Researcher: The target is a four helix bundle protein from Candidatus Gottesmanbacteria.

Target sequence: MSTFHDDKLWQEAYTAVLDLCELPDDNEVLVRAKKLGLKTLTTIADGVSRRDRRERDNKLRDAMGLIAGLRSLLSVAWAQEALDDDTFGKLDDAYESLANKLPR

Starting minibinder sequence: MTLEEIQEAREDFLRGVSRAEDTAMAQINEHLEILRKAGNEKGLAPNENRKRETLAMFQREREAVEREYAEKEAEL

Predicted structure:
């Protein structure tokens, strides 16, 4: 039986969320970013678990939109100096890589 | 697939692209407003660039869908 835990996209999203969840909880923008990262992860898990290809592709496309919003939110945190350049760069690169692998 | 089935699949994919784009734009526009109200010049240009890149990405997705389904129709 195949589960979403075996899925490469999910595993990449999971790794990114672990990094995101290391951010402090003392900034509202960072708290929102963690929630969006978790929503992205669960959206991908839902999508890869769907047997209907159209439903799968629609869910994974929803994740593309969530990632774009998350990357924007991370840049807000960076602009507010809540993230240093290195941390922002690593997280932004991780979510860019993930978005590039979502379906078309 | 029949022509009707091909056209329905195309329209469903295009609706999916538009839904995802609307989600992204709503968030990015909110973030731009936050930065503008705060006078945060450091964040404005990167977020305007994010907006442009996101619109371009979804436009590429539309073009890919249209190309794929034009090919399917040509095979009928």
């Amino acid at each position: 039986m195949s589960t979403f835990h075996d899925d490469k996209l999910w595993q990449e999203a999971y790794t990114a969320v672990l990094d995101l969840c290391e951010l402090p909880d003392d900034n509202e923008v960072l708290v929102r970013a963690k929630k969006l990262g978790l929503k992205t992860l669960t959206t991908i898990a839902d999508g890869v678990s769907r047997r209907d290809r159209r439903e799968r592709d629609n869910k994974l496309r929803d994740a593309m939109g969530l990632i774009a919003g998350l990357r924007s939110l991370l840049s807000v945190a960076w602009a507010q100096e809540a993230l240093d350049d290195d941390t922002f760069g690593k997280l932004d690169d991780a979510y860019e890589s993930l978005a590039n692998k979502l379906p078309r | 697939m029949t022509l009707e089935e091909i056209q329905e699949a195309r329209e469903d994919f295009l609706r999916g692209v538009s839904r995802a784009e609307d989600t992204a734009m709503a968030q990015i526009n909110e973030h731009l407003e936050i930065l503008r109200k705060a006078g945060n010049e450091k964040g404005l240009a990167p977020n305007e660039n994010r907006k442009r890149e996101t619109l371009a990405m979804f436009q590429r997705e539309r073009e890919a869908v249209e190309r794929e389904y034009a090919e399917k129709e040509a095979e009928l």

Modeller: All the structures and binding outcomes here are computed predictions, not measurements.

Researcher: Binder A9, in helix 1, grazes target R54. Binder R50, in helix 2, lies against the target's like-charged R71 and forms a salt bridge with its D92. What is the verdict on A9I/R50A: tighter, looser or the same?

Modeller: Looser, by prediction, so the start remains the parent sequence, the one we build on. The variant has no reliable bound structure, so contacts cannot explain the decline, and neither change can be blamed alone.

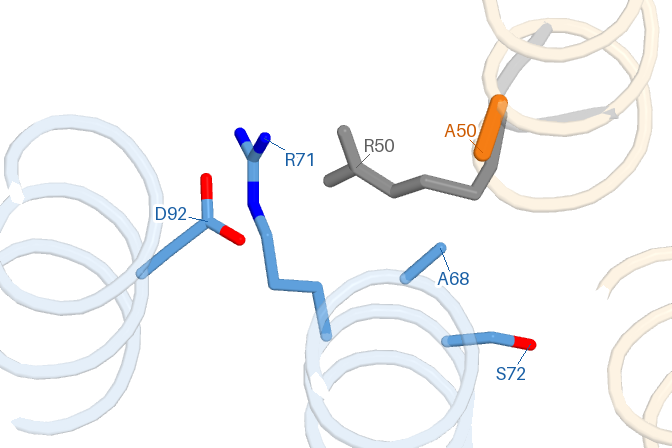
R50A is laid onto the parent's pose near target A68, R71, S72 and D92, with the old side chain gray, the new one orange and target residues blue. Throughout, dashed lines are the polar contacts of just the one model drawn; the text counts only contacts that most of the models share.

Researcher: In helix 1, binder A20 rests on target R61, and binder Q27 on target G69. Should A20G/Q27F bind worse than the parent sequence?

Modeller: No, it is predicted to bind far better, and both changes carry forward. Binder F27 packs against target L36 and G69, while binder G20 skims target R61 and G65. Binder E61 and E68 gain salt bridges to target R104 and R53, respectively. The ring may fill space over the target's glycine while the smaller residue 20 allows a close approach, but their contributions cannot be separated.

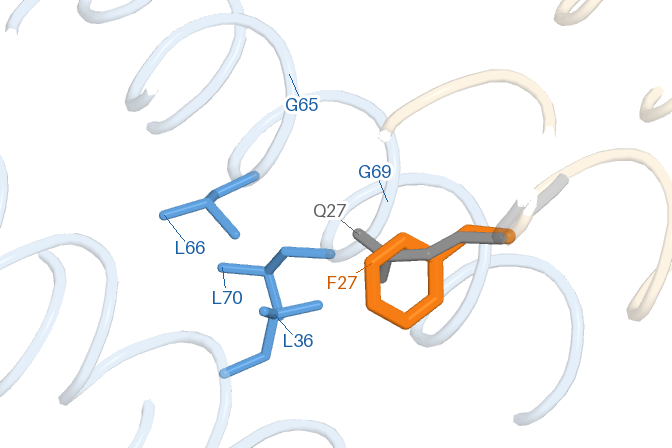
Q27F is shown with target L36, G65, L66, G69 and L70.

Researcher: Binder E61, in helix 2, pairs with target R61 and R104 and touches target M64. Should I expect E61R to boost binding?

Modeller: No, expect a steep decline, so the parent sequence stays. The variant's placement is uncertain, but reversing the charge beside two target arginines probably turns attraction into repulsion.

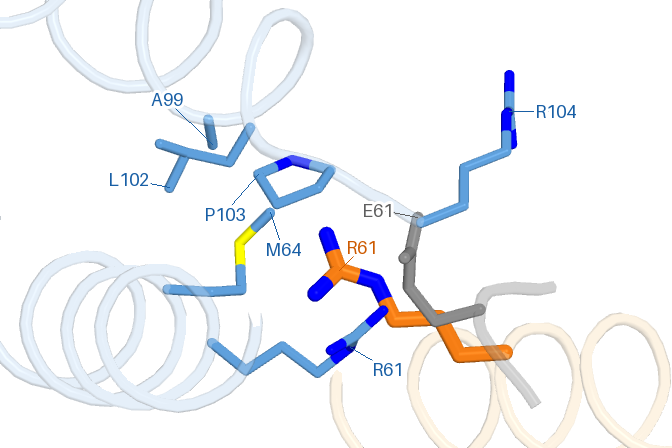
E61R is shown with target R61, M64, A99, L102, P103 and R104.

Researcher: Binder L35, in helix 1, sits against target V76. Is L35V tighter, looser or the same?

Modeller: Much looser in the prediction, so leucine stays. Valine hardly reaches target V76. Binder K42 and N47 lose hydrogen bonds to the target's W78 backbone and S75, and binder E61 loses its bridge to target R104, though binder R50 gains contact with target S72. The shorter side chain may unsettle how both helices sit.

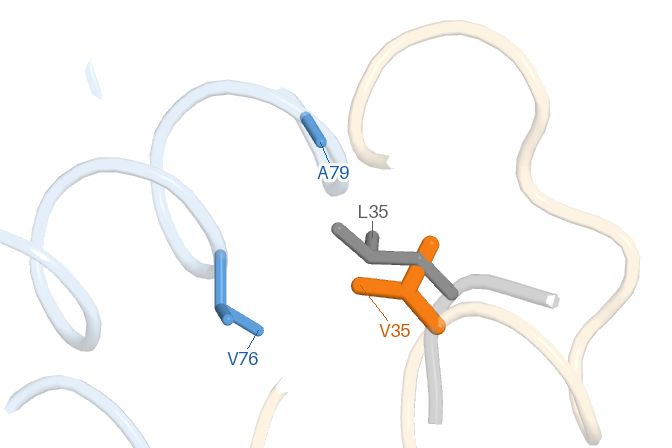
L35V is shown with target V76 and A79.

Researcher: Binder R19, in helix 1, makes a salt bridge with target D62. In deciding what to keep, should I expect R19F to bind worse?

Modeller: Yes, predicted binding is far worse, and the change is dropped. No dependable bound arrangement emerges, so I cannot tell whether the trouble is the missing bridge or a bulky, nonpolar ring at a polar site.

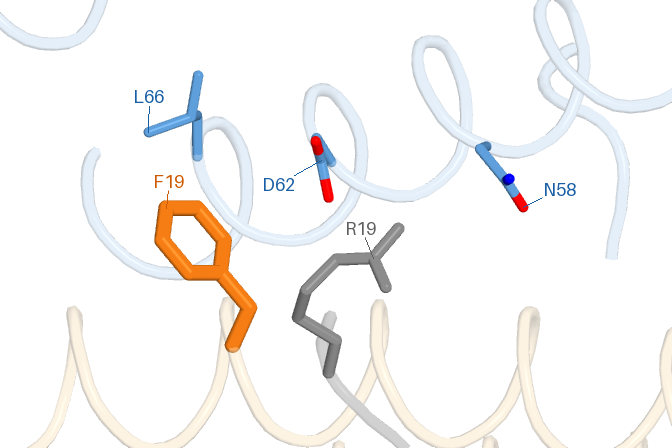
R19F is shown with target N58, D62 and L66.

Researcher: Binder R50 still bridges to target D92 and sits near target R71. Is R50F likely to boost binding?

Modeller: Yes, a boost is predicted, and this becomes the parent sequence. Binder F50 lies across target A68, R71 and S72. Broader packing and relief from charge repulsion plausibly outweigh the lost salt bridge.

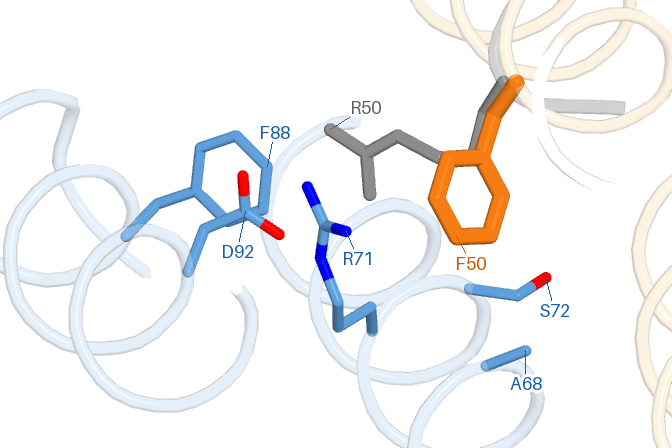
R50F is shown with target A68, R71, S72, F88 and D92.

Researcher: Binder L35 contacts target V76, and binder M57, in helix 2, contacts target M64. What is your verdict on L35I/M57W?

Modeller: Much looser, as modelled, so neither is kept. Binder I35 still meets target V76, and binder W57 meets target M64 and R104, but binder E61 loses contact with that methionine. Isoleucine's branching or tryptophan's bulk could spoil the fit, and this pair does not distinguish them.

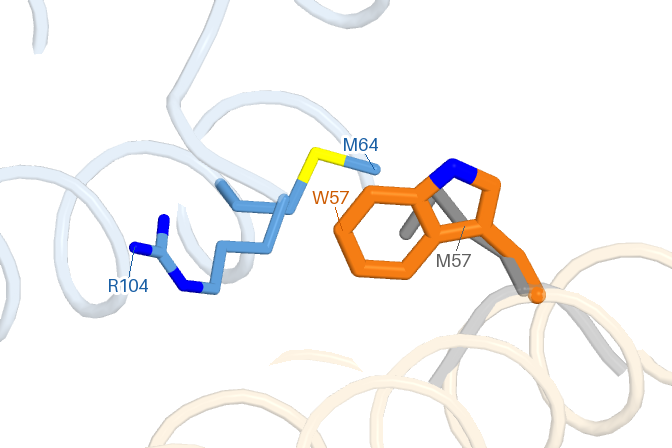
M57W is shown with target M64 and R104.

Researcher: Binder F58, in helix 2, also leans on target M64. Should F58R bind worse than the parent sequence?

Modeller: Yes, it is predicted to be worse, so phenylalanine stays. Arginine still touches target M64, but binder E61 no longer does. Binder F13 trades target R54 for target R61, which binder V17 releases. The ring may help hold the two binder helices in position.

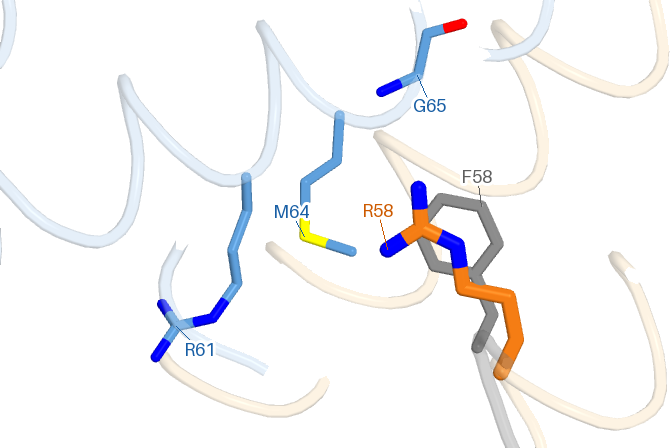
F58R is shown with target R61, M64 and G65.

Researcher: In helix 2, binder K42 lies against target W78 and A79 and hydrogen-bonds to that tryptophan's backbone. Binder N47 hydrogen-bonds to target S75. Should I expect a boost from K42E/N47L?

Modeller: No, expect a large decline, leaving the parent sequence as it is. The variant cannot be placed with confidence. Losing both hydrogen bonds might loosen this end of the interface, but neither change is isolated.

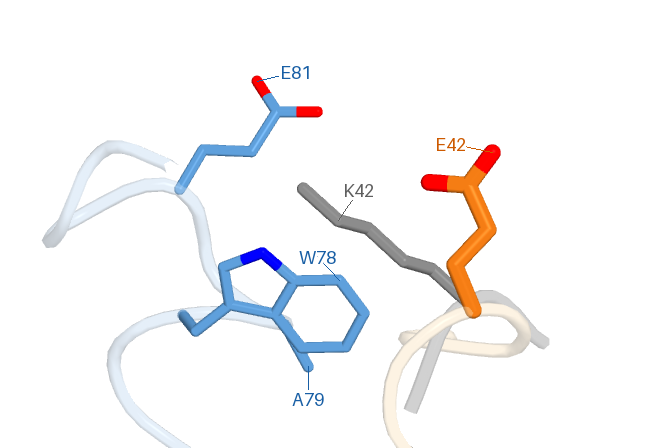
K42E is laid onto the parent's pose near target W78, A79 and E81.

Researcher: Take K42I alone, replacing that same lysine beside target W78 and A79. Tighter, looser or the same?

Modeller: Far looser by prediction, so it is set aside. Isoleucine still touches target W78 but loses the backbone hydrogen bond and the contact with target A79. Binder P46 also comes off the tryptophan. In this parent, lysine's reach and polar tip seem to matter.

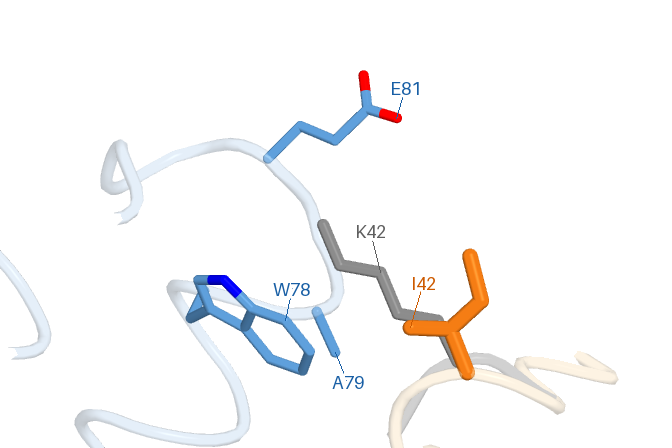
K42I is shown with target W78, A79 and E81.

Researcher: K42A trims the lysine beside target W78 and A79 to a methyl group. Should that bind worse than the parent sequence?

Modeller: Yes, far worse in the prediction, so lysine stays. Alanine makes no lasting target contact, binder P46 again leaves target W78, and binder E30 loses its salt bridge to target R32. This suggests the lysine steadies this end of the current design.

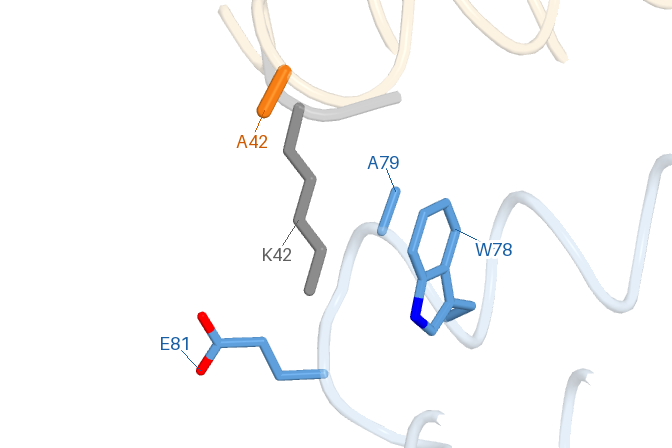
K42A is shown with target W78, A79 and E81.

Researcher: Binder P46, in helix 2, touches target W78. Should I expect P46W to strengthen binding?

Modeller: Yes, a gain is predicted, and P46W joins the parent sequence. The tryptophan spans target R71, S75, W78, F88 and D92. Binder N47 adds a hydrogen bond to target S72, while binder K42 loses its bond to the target W78 backbone. The large ring probably helps by covering surface that proline cannot reach.

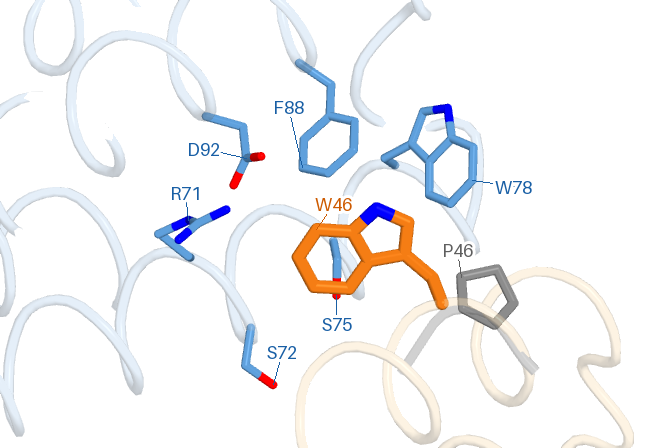
P46W is shown with target R71, S72, S75, W78, F88 and D92.

Researcher: Now binder K42 rests on target W78 and A79, and binder N47 bonds to target S72 and S75. What is the verdict on K42E/N47L in this parent?

Modeller: About the same predicted binding, so the pair is not adopted. Binder E42 contacts target W78, and binder L47 contacts target S72 without the hydrogen bonds. The same pair is very costly before P46W, so the tryptophan's packing seems to make these two positions less critical.

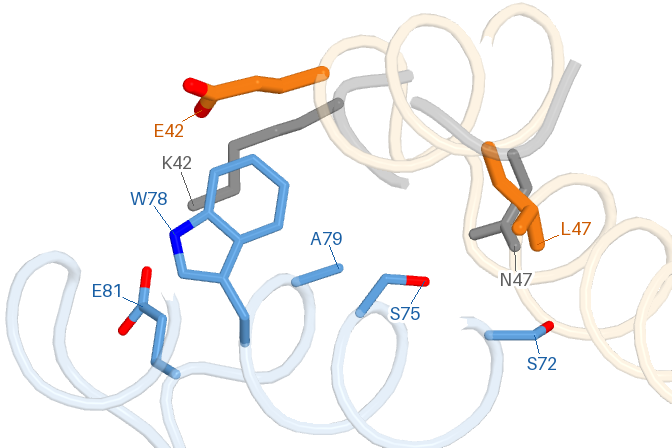
K42E/N47L is shown with target S72, S75, W78, A79 and E81.

Researcher: In helix 1, binder G20 only brushes target R61 and G65, and binder I34 has no consistent target contact. Should G20N/I34K bind worse?

Modeller: Yes, it is expected to bind far worse, and neither change is kept. There is no trustworthy bound structure. Asparagine may crowd the close approach at binder position 20, but I34K could also be responsible.

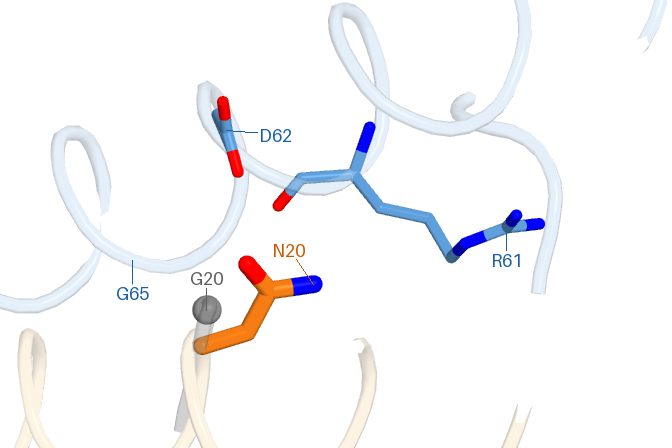
G20N is shown with target R61, D62 and G65.

Researcher: Binder A9 lightly touches target R54, and binder R19 pairs with target D62. Would you expect A9D/R19D to boost binding?

Modeller: No, expect little difference, so the parent sequence stands. Binder D9 forms a salt bridge with target R54, binder D19 has no stable partner, and binder E61 gains contact with target P103. One bridge may offset the other, or both may matter little.

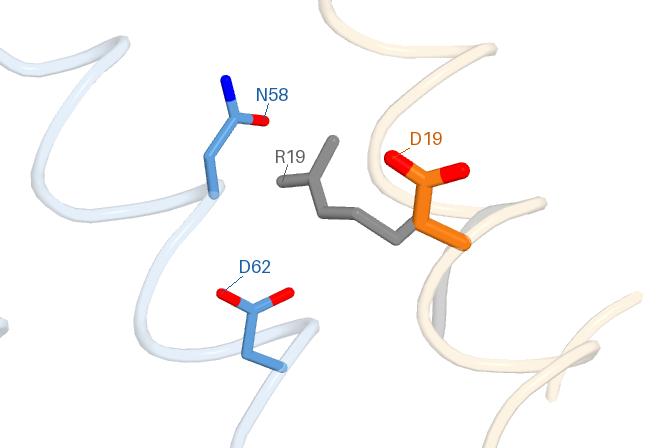
R19D is shown with target N58 and D62.

Researcher: Binder E8, in helix 1, just reaches target R54. Is E8F tighter, looser or the same?

Modeller: About the same, as computed, and it is not carried forward. Phenylalanine also only grazes target R54, so this position is probably too peripheral for a ring to add useful packing.

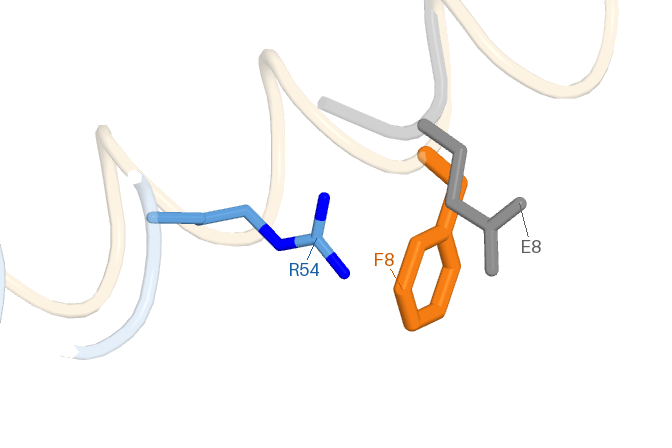
E8F is shown with target R54.

Researcher: R19E reverses the charge of the binder arginine paired with target D62. Should it bind worse than the parent sequence?

Modeller: No, the prediction is about the same, and arginine stays. Binder E19 sits near the like-charged target D62 without an evident penalty. The bridge therefore looks dispensable here. R19F may suffer from its ring instead, although it is made in a different parent.

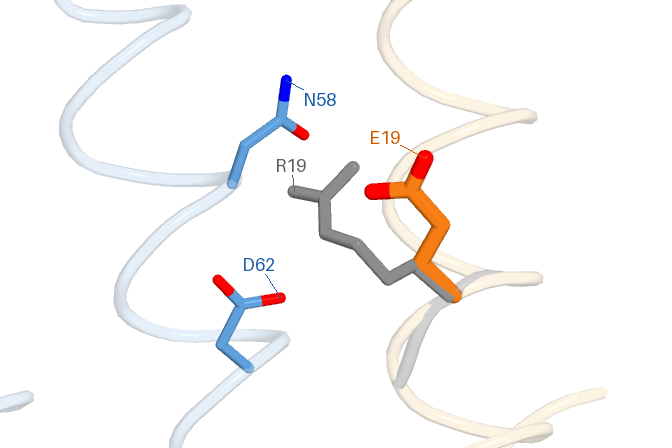
R19E is shown with target N58 and D62.

Researcher: Binder E30, in helix 1, forms a salt bridge with target R32. Should I expect a boost from E30Q?

Modeller: No, expect essentially unchanged binding, so glutamate stays. Glutamine makes only glancing contact with target R32. The bridge probably adds little, as is common where water competes for charged groups.

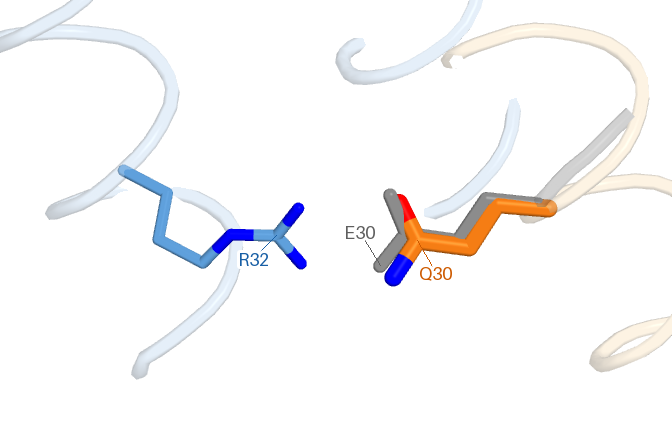
E30Q is shown with target R32.

Researcher: Which variant ranks best overall?

Modeller: The one carrying A20G/Q27F/P46W/R50F. It is predicted to bind far better than the start, with a confidently modelled interface.

Final sequence: MTLEEIQEAREDFLRGVSRGEDTAMAFINEHLEILRKAGNEKGLAWNENFKRETLAMFQREREAVEREYAEKEAEL

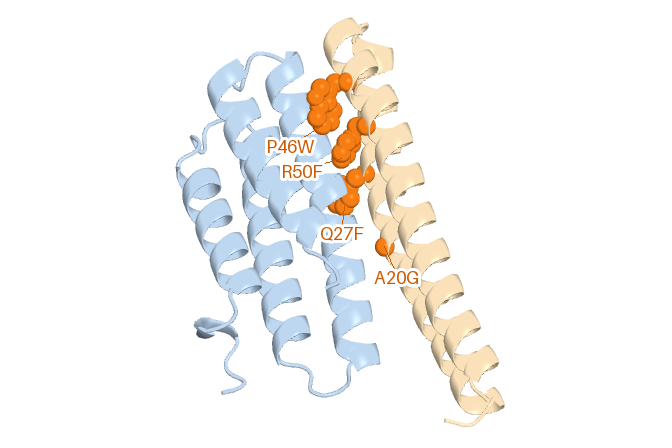
The final complex shows the target in pale blue and the binder in pale orange, with side chains that differ from the start as orange spheres.

Researcher: What does this target want from a binder?

Modeller: The predictions favor aromatic packing against its helices: binder W46 over target R71, S75, W78, F88 and D92, and binder F50 over target A68, R71 and S72. They also favor binder F27 against target L36 and G69 together with glycine at binder position 20, though those two are supported only as a pair.

Around these, they favor keeping binder L35 on target V76, binder F58 on target M64, and the acidic binder E61 beside target R61. Lysine at binder position 42 is strongly preferred without W46, while with it that lysine and binder N47 can be replaced together. The changes at binder positions 8 and 30 make little difference, and the salt bridge at 19 appears optional.

On the binder, the predictions argue against shortening L35, placing arginine at 58 or 61, or putting phenylalanine at 19. A9I/R50A, L35I/M57W and G20N/I34K are also disfavored, though only as pairs.